Biochemist: The target is Lin0512 family protein, from Thermococci, and the binder is an antibody Fv, with each chain numbered sequentially from its first residue.
Target sequence: MKVSEWRRYVIEIGMGIDQHGQDPTKAAIKAIKDAITRVCTVGLLELFELDLERDIKAEILIGVPYSQRVNIEKVKEVIPLPCEKVVKIVEGGLKGPGIALKEFGDKTNEILVAIAFITLYVRR
Starting heavy-chain and light-chain variable domains: VH: QVQLKESGPGLVAPSQSLSITCTVSGFSLTGLMVSWIRQPPGKGLEWLGVIFSRGNPKYNSAFLSRLSISKDNSKSQVFLKMNSLQTDDTAIYYCVRFRGIDETVWGAGTTVTVSS VL: DVLMTQTPLSLPVSLGDQASISCRSSQSLLLGFTLDLLEWYLQKPGQSPQLLIYKNSNRASGVPDRFSGSGSGTDFTLKINRVEAEDLGLYYCFQGLRSPRTFGGGTKLEIK

The two are predicted to dock like this:
Amino acid sequence: MKVSEWRRYVIEIGMGIDQHGQDPTKAAIKAIKDAITRVCTVGLLELFELDLERDIKAEILIGVPYSQRVNIEKVKEVIPLPCEKVVKIVEGGLKGPGIALKEFGDKTNEILVAIAFITLYVRR
Amino acid sequence: QVQLKESGPGLVAPSQSLSITCTVSGFSLTGLMVSWIRQPPGKGLEWLGVIFSRGNPKYNSAFLSRLSISKDNSKSQVFLKMNSLQTDDTAIYYCVRFRGIDETVWGAGTTVTVSS
Amino acid sequence: DVLMTQTPLSLPVSLGDQASISCRSSQSLLLGFTLDLLEWYLQKPGQSPQLLIYKNSNRASGVPDRFSGSGSGTDFTLKINRVEAEDLGLYYCFQGLRSPRTFGGGTKLEIK
Repeated sequence: MKVSEWRRYVIEIGMGIDQHGQDPTKAAIKAIKDAITRVCTVGLLELFELDLERDIKAEILIGVPYSQRVNIEKVKEVIPLPCEKVVKIVEGGLKGPGIALKEFGDKTNEILVAIAFITLYVRR
Repeated sequence: QVQLKESGPGLVAPSQSLSITCTVSGFSLTGLMVSWIRQPPGKGLEWLGVIFSRGNPKYNSAFLSRLSISKDNSKSQVFLKMNSLQTDDTAIYYCVRFRGIDETVWGAGTTVTVSS
Repeated sequence: DVLMTQTPLSLPVSLGDQASISCRSSQSLLLGFTLDLLEWYLQKPGQSPQLLIYKNSNRASGVPDRFSGSGSGTDFTLKINRVEAEDLGLYYCFQGLRSPRTFGGGTKLEIK
């Protein structure tokens, strides 16, 4: 059998903060947005001769506090890539010191910090 | 610098097949994606399909059953074949290199008329 | 398929007028949150379409600065300040993100 000819094209890291409301889904989405913004502008010119849907794939790893509470379907929905996307969410990130403000929806004084890795693979 | 030139039959009878050749110059076809677009008289532009640099084609679903796109890198040629032509397949057919940036190139187009 | 809806279909102008053409897509054209894969073309009579704007807001080489693209995601506008005679013709928006790649229905810019 032939081995896949997928090669790593780029890896980027992003960070997302949810200051209020302690929502790990929001923190994860912000981390993805941060990482993806840098990735796609670098790669556009070199990728256009390929099928953006079939010849590119994305592996996305997110570390965030309260990872089991993440709505993974919502996370996948906001990723603006036409290719196959594999998303893995793990316990990680940081709980930072904040101030609880009830009018902002806070339930604790925690600030949630998520970290995202995005790896694009291409086959040529 | 990249140039595209279509060569086709001009007139084709209904129910017959269309073959158009796009000749690419100024760059190696091995590294190029080439798309096919048509424009019926007095109507808008219609994307037919593409062949990517790897040689894999992709088609507009409306034409999937009767359209074939292939290439020969050594001859710098891309081929469009369409079966079962009808009169509404009358159009100018273009090959195009879309780039998503200021490097898109259109061929001059070749007119195909489907008539008895 | 991504449906591209242009308005208006016909846009009569006097030379020197400002013209504005709208394009709406049925799906977001964003790649990576900031990169709209939307293009604008001008087709003059008897010619192949010519690229005016790529990535929504970038003018192609040789395109005068009276042309500008704006919008994001699903809502896009081409503006022409002070229309000149060489600007007359048929304008198309085009999405380059999803296959099949699709054109808008066209807008004819013509003299009143």
The structures here, and every statement about binding, are computed predictions; none of it has been measured.

Biochemist: The first candidate pairs heavy-chain R54->H, in CDR-H2, with light-chain R98->W, in CDR-L3. Would it be preferred over the template for engaging the target?

Structural biologist: No, the template is predicted to bind better, so it stays. Heavy-chain R54 forms a salt bridge with the target's D55 and packs against L50, R123 and R124. H54 keeps only a hydrogen bond to D55 and packing on R124. Light-chain W98 still rests on the target's P82, as R98 did. A plausible reason is that histidine, smaller and mostly uncharged, is a weaker partner for an acid than arginine, but the pair was not separated.

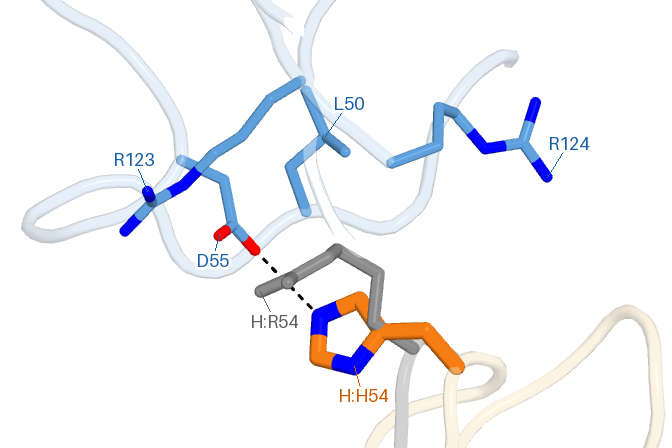
Close-up of heavy-chain R54->H, with the old side chain in gray, the new one in orange and the target's L50, D55, R123 and R124 in blue. Throughout, dashed lines are the polar contacts of just the one model drawn; some don't hold up in repeat predictions, and the text doesn't count them.

Biochemist: Next come two CDR-L1 substitutions, light-chain L31->F and L35->V. Is this pair likely to be harmful to binding?

Structural biologist: No, it is likely beneficial: predicted binding improves, and this candidate becomes the template. L31 packs on the target's L81 and P82. F31 keeps both and adds T41, L44, L45, L52 and I56, while V35 gains packing on L45, where L35 had only a marginal contact with C40. The larger aromatic ring probably suits this greasy surface, though V35 may share the credit. Heavy-chain S53 loses its hydrogen bonds to E49, as it did in the previous candidate, so that loss alone does not decide the outcome.

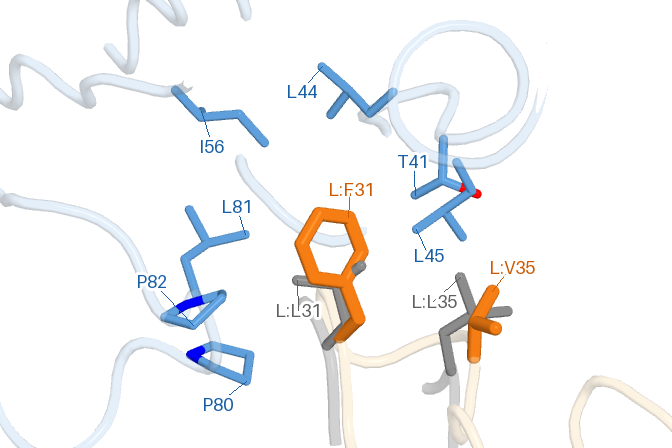
Close-up of light-chain L31->F and L35->V, with the target's T41, L44, L45, I56, P80, L81 and P82.

Biochemist: Now light-chain F31->L, returning leucine to that position, together with T34->D, also in CDR-L1. Is this candidate worse at binding the target than the template?

Structural biologist: Yes, it is predicted to be worse, and the template is unchanged. F31 spans seven target residues; L31 packs only on L44. T34 has slight contact with the target's T37 and T41, and D34 keeps just a trace of the latter. Light-chain L37 also loses its packing on L45, and light-chain K55 its salt bridge with E46. Lost hydrophobic contact may explain the drop, but a new negative charge at position 34 could contribute as well.

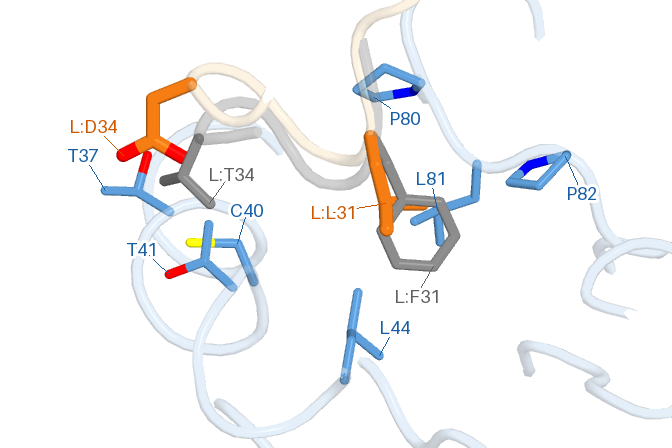
Close-up of light-chain F31->L and T34->D, with the target's T37, C40, T41, L44, P80, L81 and P82.

Biochemist: Take the same light-chain F31->L, but combine it with R98->K in CDR-L3. What verdict would you give this pair?

Structural biologist: Neutral; predicted binding is about flat, and the template is kept. L31 packs on the target's F48 and P82, again far less than F31 covers. K98 only grazes E53 and P82, where R98 packs on P82. Against those losses, heavy-chain S53 regains its hydrogen bonds and packing at E49, which may offset them. So leucine at 31 is not ruinous by itself, and T34->D becomes a stronger suspect in the previous candidate, though not a proven one.

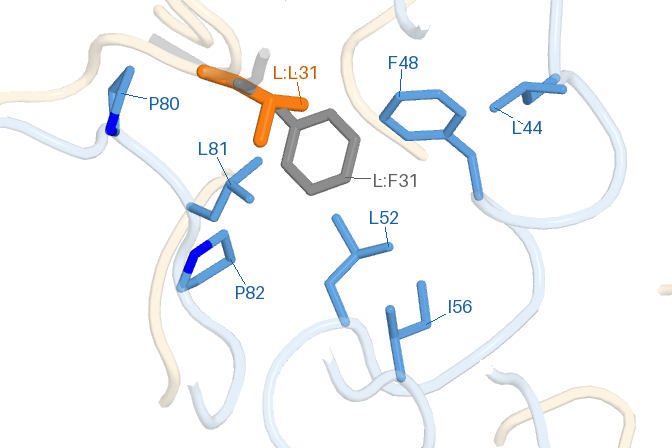
Close-up of light-chain F31->L, with the target's L44, F48, L52, I56, P80, L81 and P82.

Biochemist: Keep light-chain R98->K, but now with F33->D in CDR-L1. Would this variant be preferred over the template?

Structural biologist: No, the template is predicted to be far better, and it remains in place. F33 packs on the target's K33, I36 and P80. With the two substitutions, the model no longer settles on a reliable placement, so there are no new contacts to interpret. R98->K was tolerated beside F31->L, which points towards F33->D. Swapping an aromatic ring for a small charged group probably forfeits the packing on I36 and P80, even with K33 nearby.

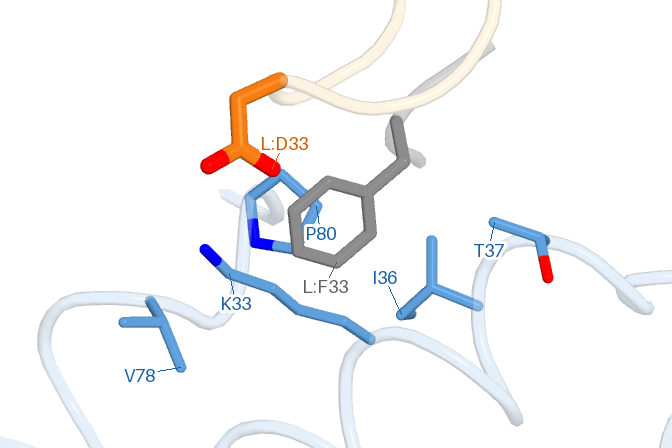
Close-up of light-chain F33->D, with the target's K33, I36, T37, V78 and P80.

Biochemist: The next candidate joins heavy-chain R97->H, in CDR-H3, to light-chain F31->Q, in CDR-L1. Is it likely to be harmful to binding?

Structural biologist: Yes, likely very harmful: predicted binding falls a long way, and the template stands. R97 makes a salt bridge with the target's E49, and F31 covers the hydrophobic patch from T41 to P82. Once both change, the complex has no dependable predicted arrangement. Glutamine is polar and lacks an aromatic ring, so it probably suits that patch poorly, while histidine may hold E49 less firmly. Nothing here separates the two effects.

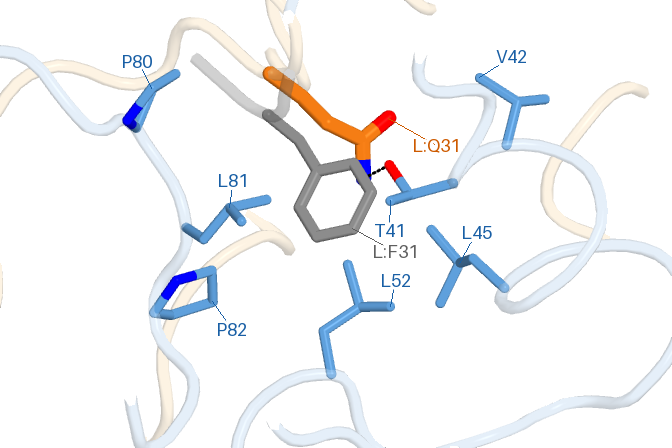
Close-up of light-chain F31->Q, with the target's T41, V42, L45, L52, P80, L81 and P82.

Biochemist: Two more CDR-L1 substitutions: light-chain T34->S and L37->A. Is this variant worse at binding than the template?

Structural biologist: Yes, it is predicted to be worse, so nothing carries forward. L37 packs on the target's L45, whereas A37 has no lasting contact with the target. S34 still touches T41 faintly, much as T34 does. Heavy-chain R54 also loses a hydrogen bond to S4, and light-chain F31 its packing on I56. The likeliest reason is that alanine is too small to fill leucine's place against L45, although T34->S was changed alongside it.

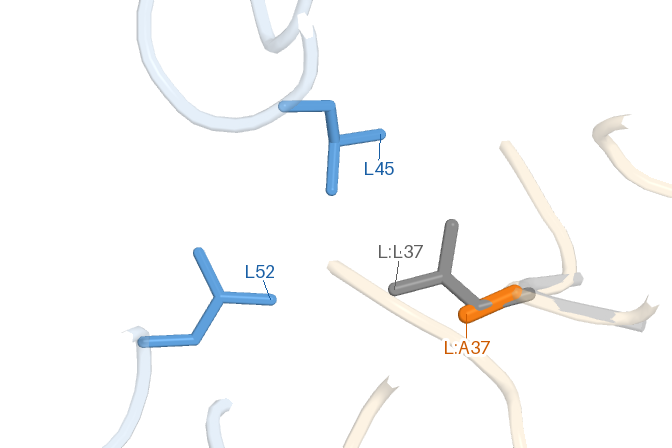
Close-up of light-chain L37->A, with the target's L45 and L52.

Biochemist: Moving to CDR-L3, consider light-chain G96->L with L97->Y. What verdict would you give?

Structural biologist: Favourable; predicted binding goes up, and this candidate becomes the new template. L97 packs only on the target's P82. Y97 packs on both L81 and P82, and its side chain hydrogen-bonds to the backbone of L81. L96 touches L52 no more than G96 did. Light-chain R98 also gains a salt bridge with E53. Tyrosine offers both an aromatic face and a polar hydroxyl, which probably helps here, but G96->L cannot be ruled out as a contributor.

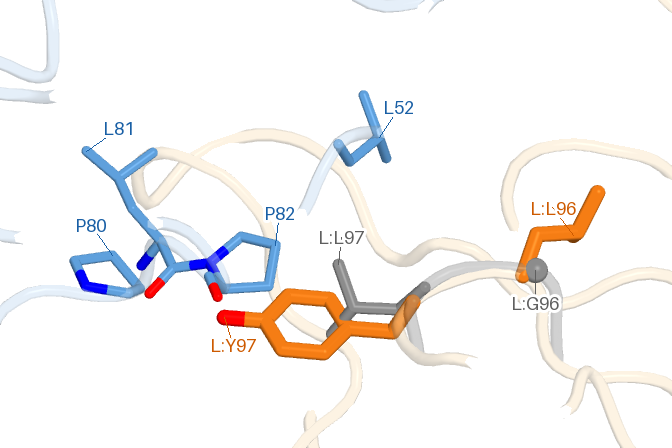
Close-up of light-chain L97->Y and G96->L, with the target's L52, P80, L81 and P82.

Biochemist: Back in CDR-L1, what of light-chain F31->D with G32->L? Would that variant be preferred over the template?

Structural biologist: No, the template is predicted to be far better and is retained. F31 packs on the target's T41, L44, L45, L52, L81 and P82, while G32 shares a backbone-to-backbone hydrogen bond with P80. With both substituted, the model finds no trustworthy pose. A charged aspartate is probably a poor match for a mostly hydrophobic patch. Leucine's added bulk at 32 might also disturb the backbone pairing, so the blame stays shared.

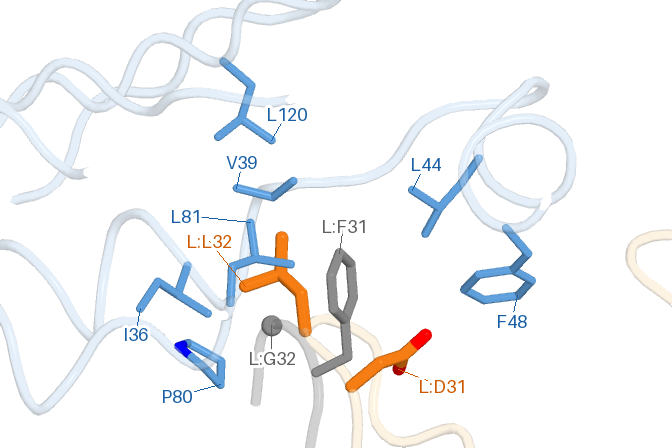
Close-up of light-chain F31->D and G32->L, with the target's I36, V39, L44, F48, P80, L81 and L120.

Biochemist: Now heavy-chain K58->R, in CDR-H2, alongside light-chain F31->W, in CDR-L1. Is this pair likely to be harmful?

Structural biologist: No, it is likely beneficial: predicted binding rises, and this candidate becomes the template. R58 keeps K58's salt bridges with the target's D51 and E53. W31 retains all of F31's packing and adds hydrogen bonds to T41, to both its side chain and its backbone. There are costs: light-chain V35 loses its packing on L45, and heavy-chain R99 exchanges a salt bridge with E46 for a hydrogen bond to that residue's backbone. Tryptophan's large ring, with its polar N–H, is the likelier source of the gain, since R58's contacts are unchanged.

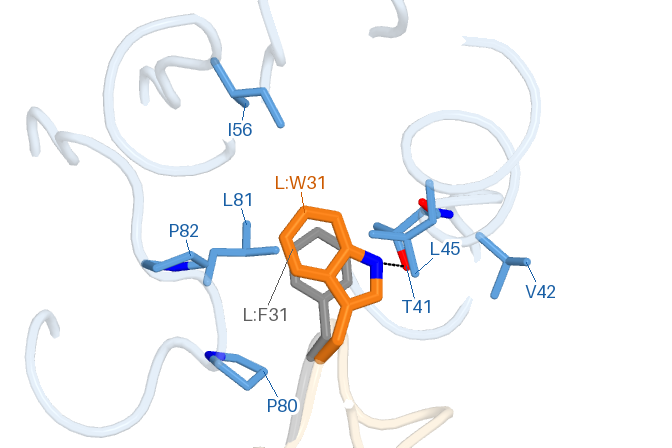
Close-up of light-chain F31->W, with the target's T41, V42, L45, I56, P80, L81 and P82.

Biochemist: Two heavy-chain substitutions follow, G31->L in CDR-H1 and R97->P in CDR-H3. Is the variant worse than the template?

Structural biologist: Yes, predicted binding is worse, and the template holds. R97 has a salt bridge with the target's E49; P97 makes no lasting contact. G31 brushes E49, and L31 loses even that. The backbone of heavy-chain M33 also gives up its hydrogen bond to E49. Proline has no charge to offer an acid, which probably matters, but G31->L may add to the damage.

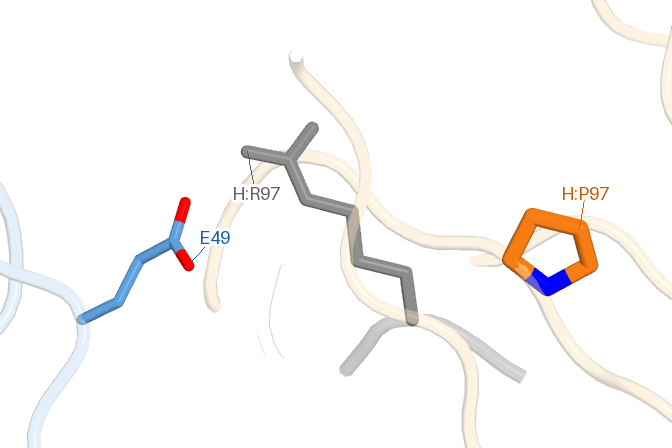
Close-up of heavy-chain R97->P, with the target's E49.

Biochemist: Consider heavy-chain S53->T, in CDR-H2, with I101->N, in CDR-H3. What is the verdict?

Structural biologist: Neutral; predicted binding is about level, and the template is not replaced. T53 grazes the target's E49 just as S53 does. I101 packs on E46, whereas N101 hydrogen-bonds to it. One modest contact seems to stand in for another, which would fit the flat result.

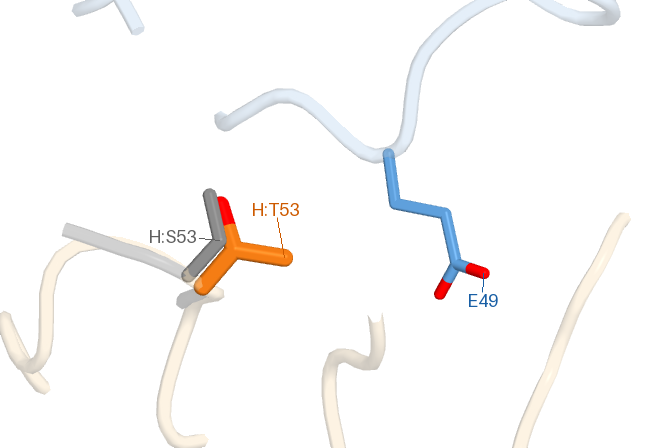
Close-up of heavy-chain S53->T, with the target's E49.

Biochemist: Next, heavy-chain G100->Y, in CDR-H3, and light-chain S99->T, in CDR-L3. Would this variant be preferred?

Structural biologist: No; neither it nor the template is predicted to bind clearly better, so the template remains. G100 has no lasting contact, while Y100 packs on the target's L45 and L52. T99 preserves the backbone hydrogen bond to E53 that S99 makes. The contacts do not explain why the extra tyrosine packing brings no predicted gain.

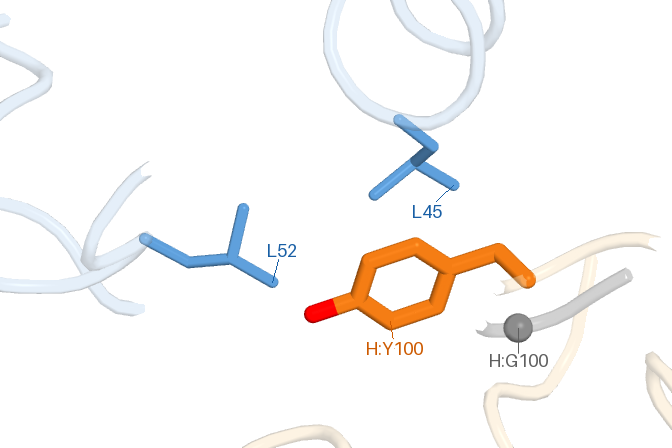
Close-up of heavy-chain G100->Y, with the target's L45 and L52.

Biochemist: And heavy-chain I101->N again, this time with its neighbour D102->E, both in CDR-H3. Is that likely to be harmful?

Structural biologist: No, likely neutral: predicted binding is about the same, and the template is kept. N101 only skims the target's E46, without the hydrogen bond seen when it accompanied S53->T. Neither D102 nor E102 makes lasting contact. Position 101 therefore seems to contribute little, since asparagine is tolerated with or without that bond.

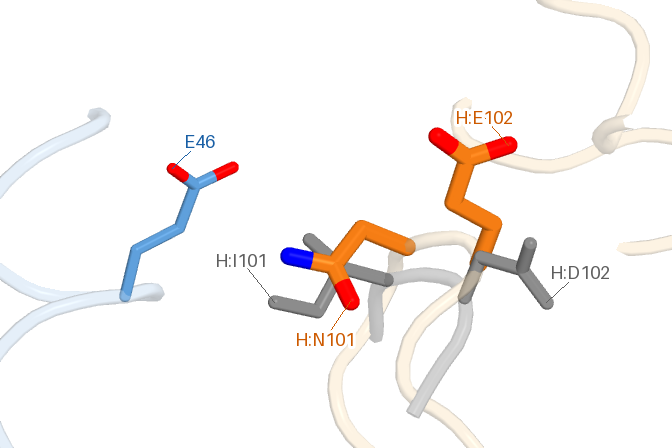
Close-up of heavy-chain I101->N and D102->E, with the target's E46.

Biochemist: Which design stands as the best overall, and how does it differ from the start?

Structural biologist: It is the template set by the heavy-chain K58->R and light-chain F31->W candidate. Relative to the start it carries heavy-chain K58->R and light-chain L31->W, L35->V, G96->L and L97->Y, and it is predicted to bind far better.
Best design, heavy-chain and light-chain variable domains: VH: QVQLKESGPGLVAPSQSLSITCTVSGFSLTGLMVSWIRQPPGKGLEWLGVIFSRGNPRYNSAFLSRLSISKDNSKSQVFLKMNSLQTDDTAIYYCVRFRGIDETVWGAGTTVTVSS VL: DVLMTQTPLSLPVSLGDQASISCRSSQSLLWGFTVDLLEWYLQKPGQSPQLLIYKNSNRASGVPDRFSGSGSGTDFTLKINRVEAEDLGLYYCFQLYRSPRTFGGGTKLEIK

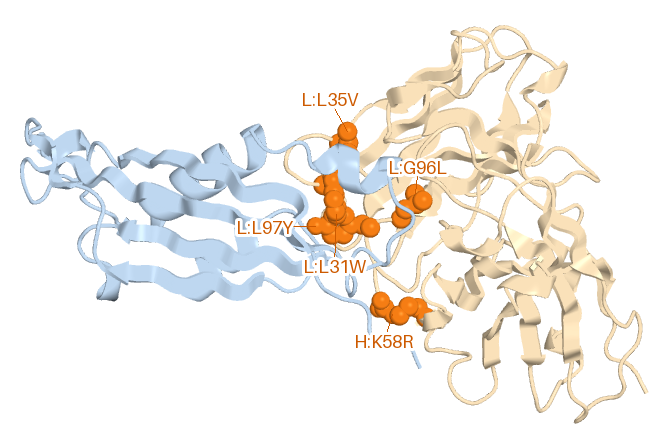
The whole final complex, with the target in pale blue, the binder in pale orange and the side chains that differ from the start as orange spheres.

Biochemist: What, then, does this target want from a binder?

Structural biologist: The predictions favor a hydrophobic, largely aromatic light chain beside a basic heavy chain. Light-chain position 31 faces the patch formed by T41, L44, L45, L52, L81 and P82. Phenylalanine and then tryptophan appear in improved candidates, leucine is sometimes tolerated, and glutamine and aspartate appear only in severe failures. Position 33 favors an aromatic ring against I36 and P80, position 37 a side chain of leucine's size against L45, and position 97 a tyrosine over L81 and P82. Glycine at 32 looks worth keeping for its backbone pairing with P80, though its replacement was never tested alone.

On the heavy chain, the target's acids call for positive charge: R97 for E49, R54 for D55, and arginine or lysine at 58 for D51 and E53. Both replacements of R97 and the one of R54 sit in losing pairs, so the case for keeping them is suggestive rather than isolated. Heavy-chain positions 53, 100, 101 and 102 accept the changes tried with little predicted effect, which makes them less promising places to seek gains. Above all, the predictions advise against placing acids in the light chain's hydrophobic CDR-L1 surface: aspartate at 31, 33 or 34 came with a loss every time, even if a partner substitution was always present.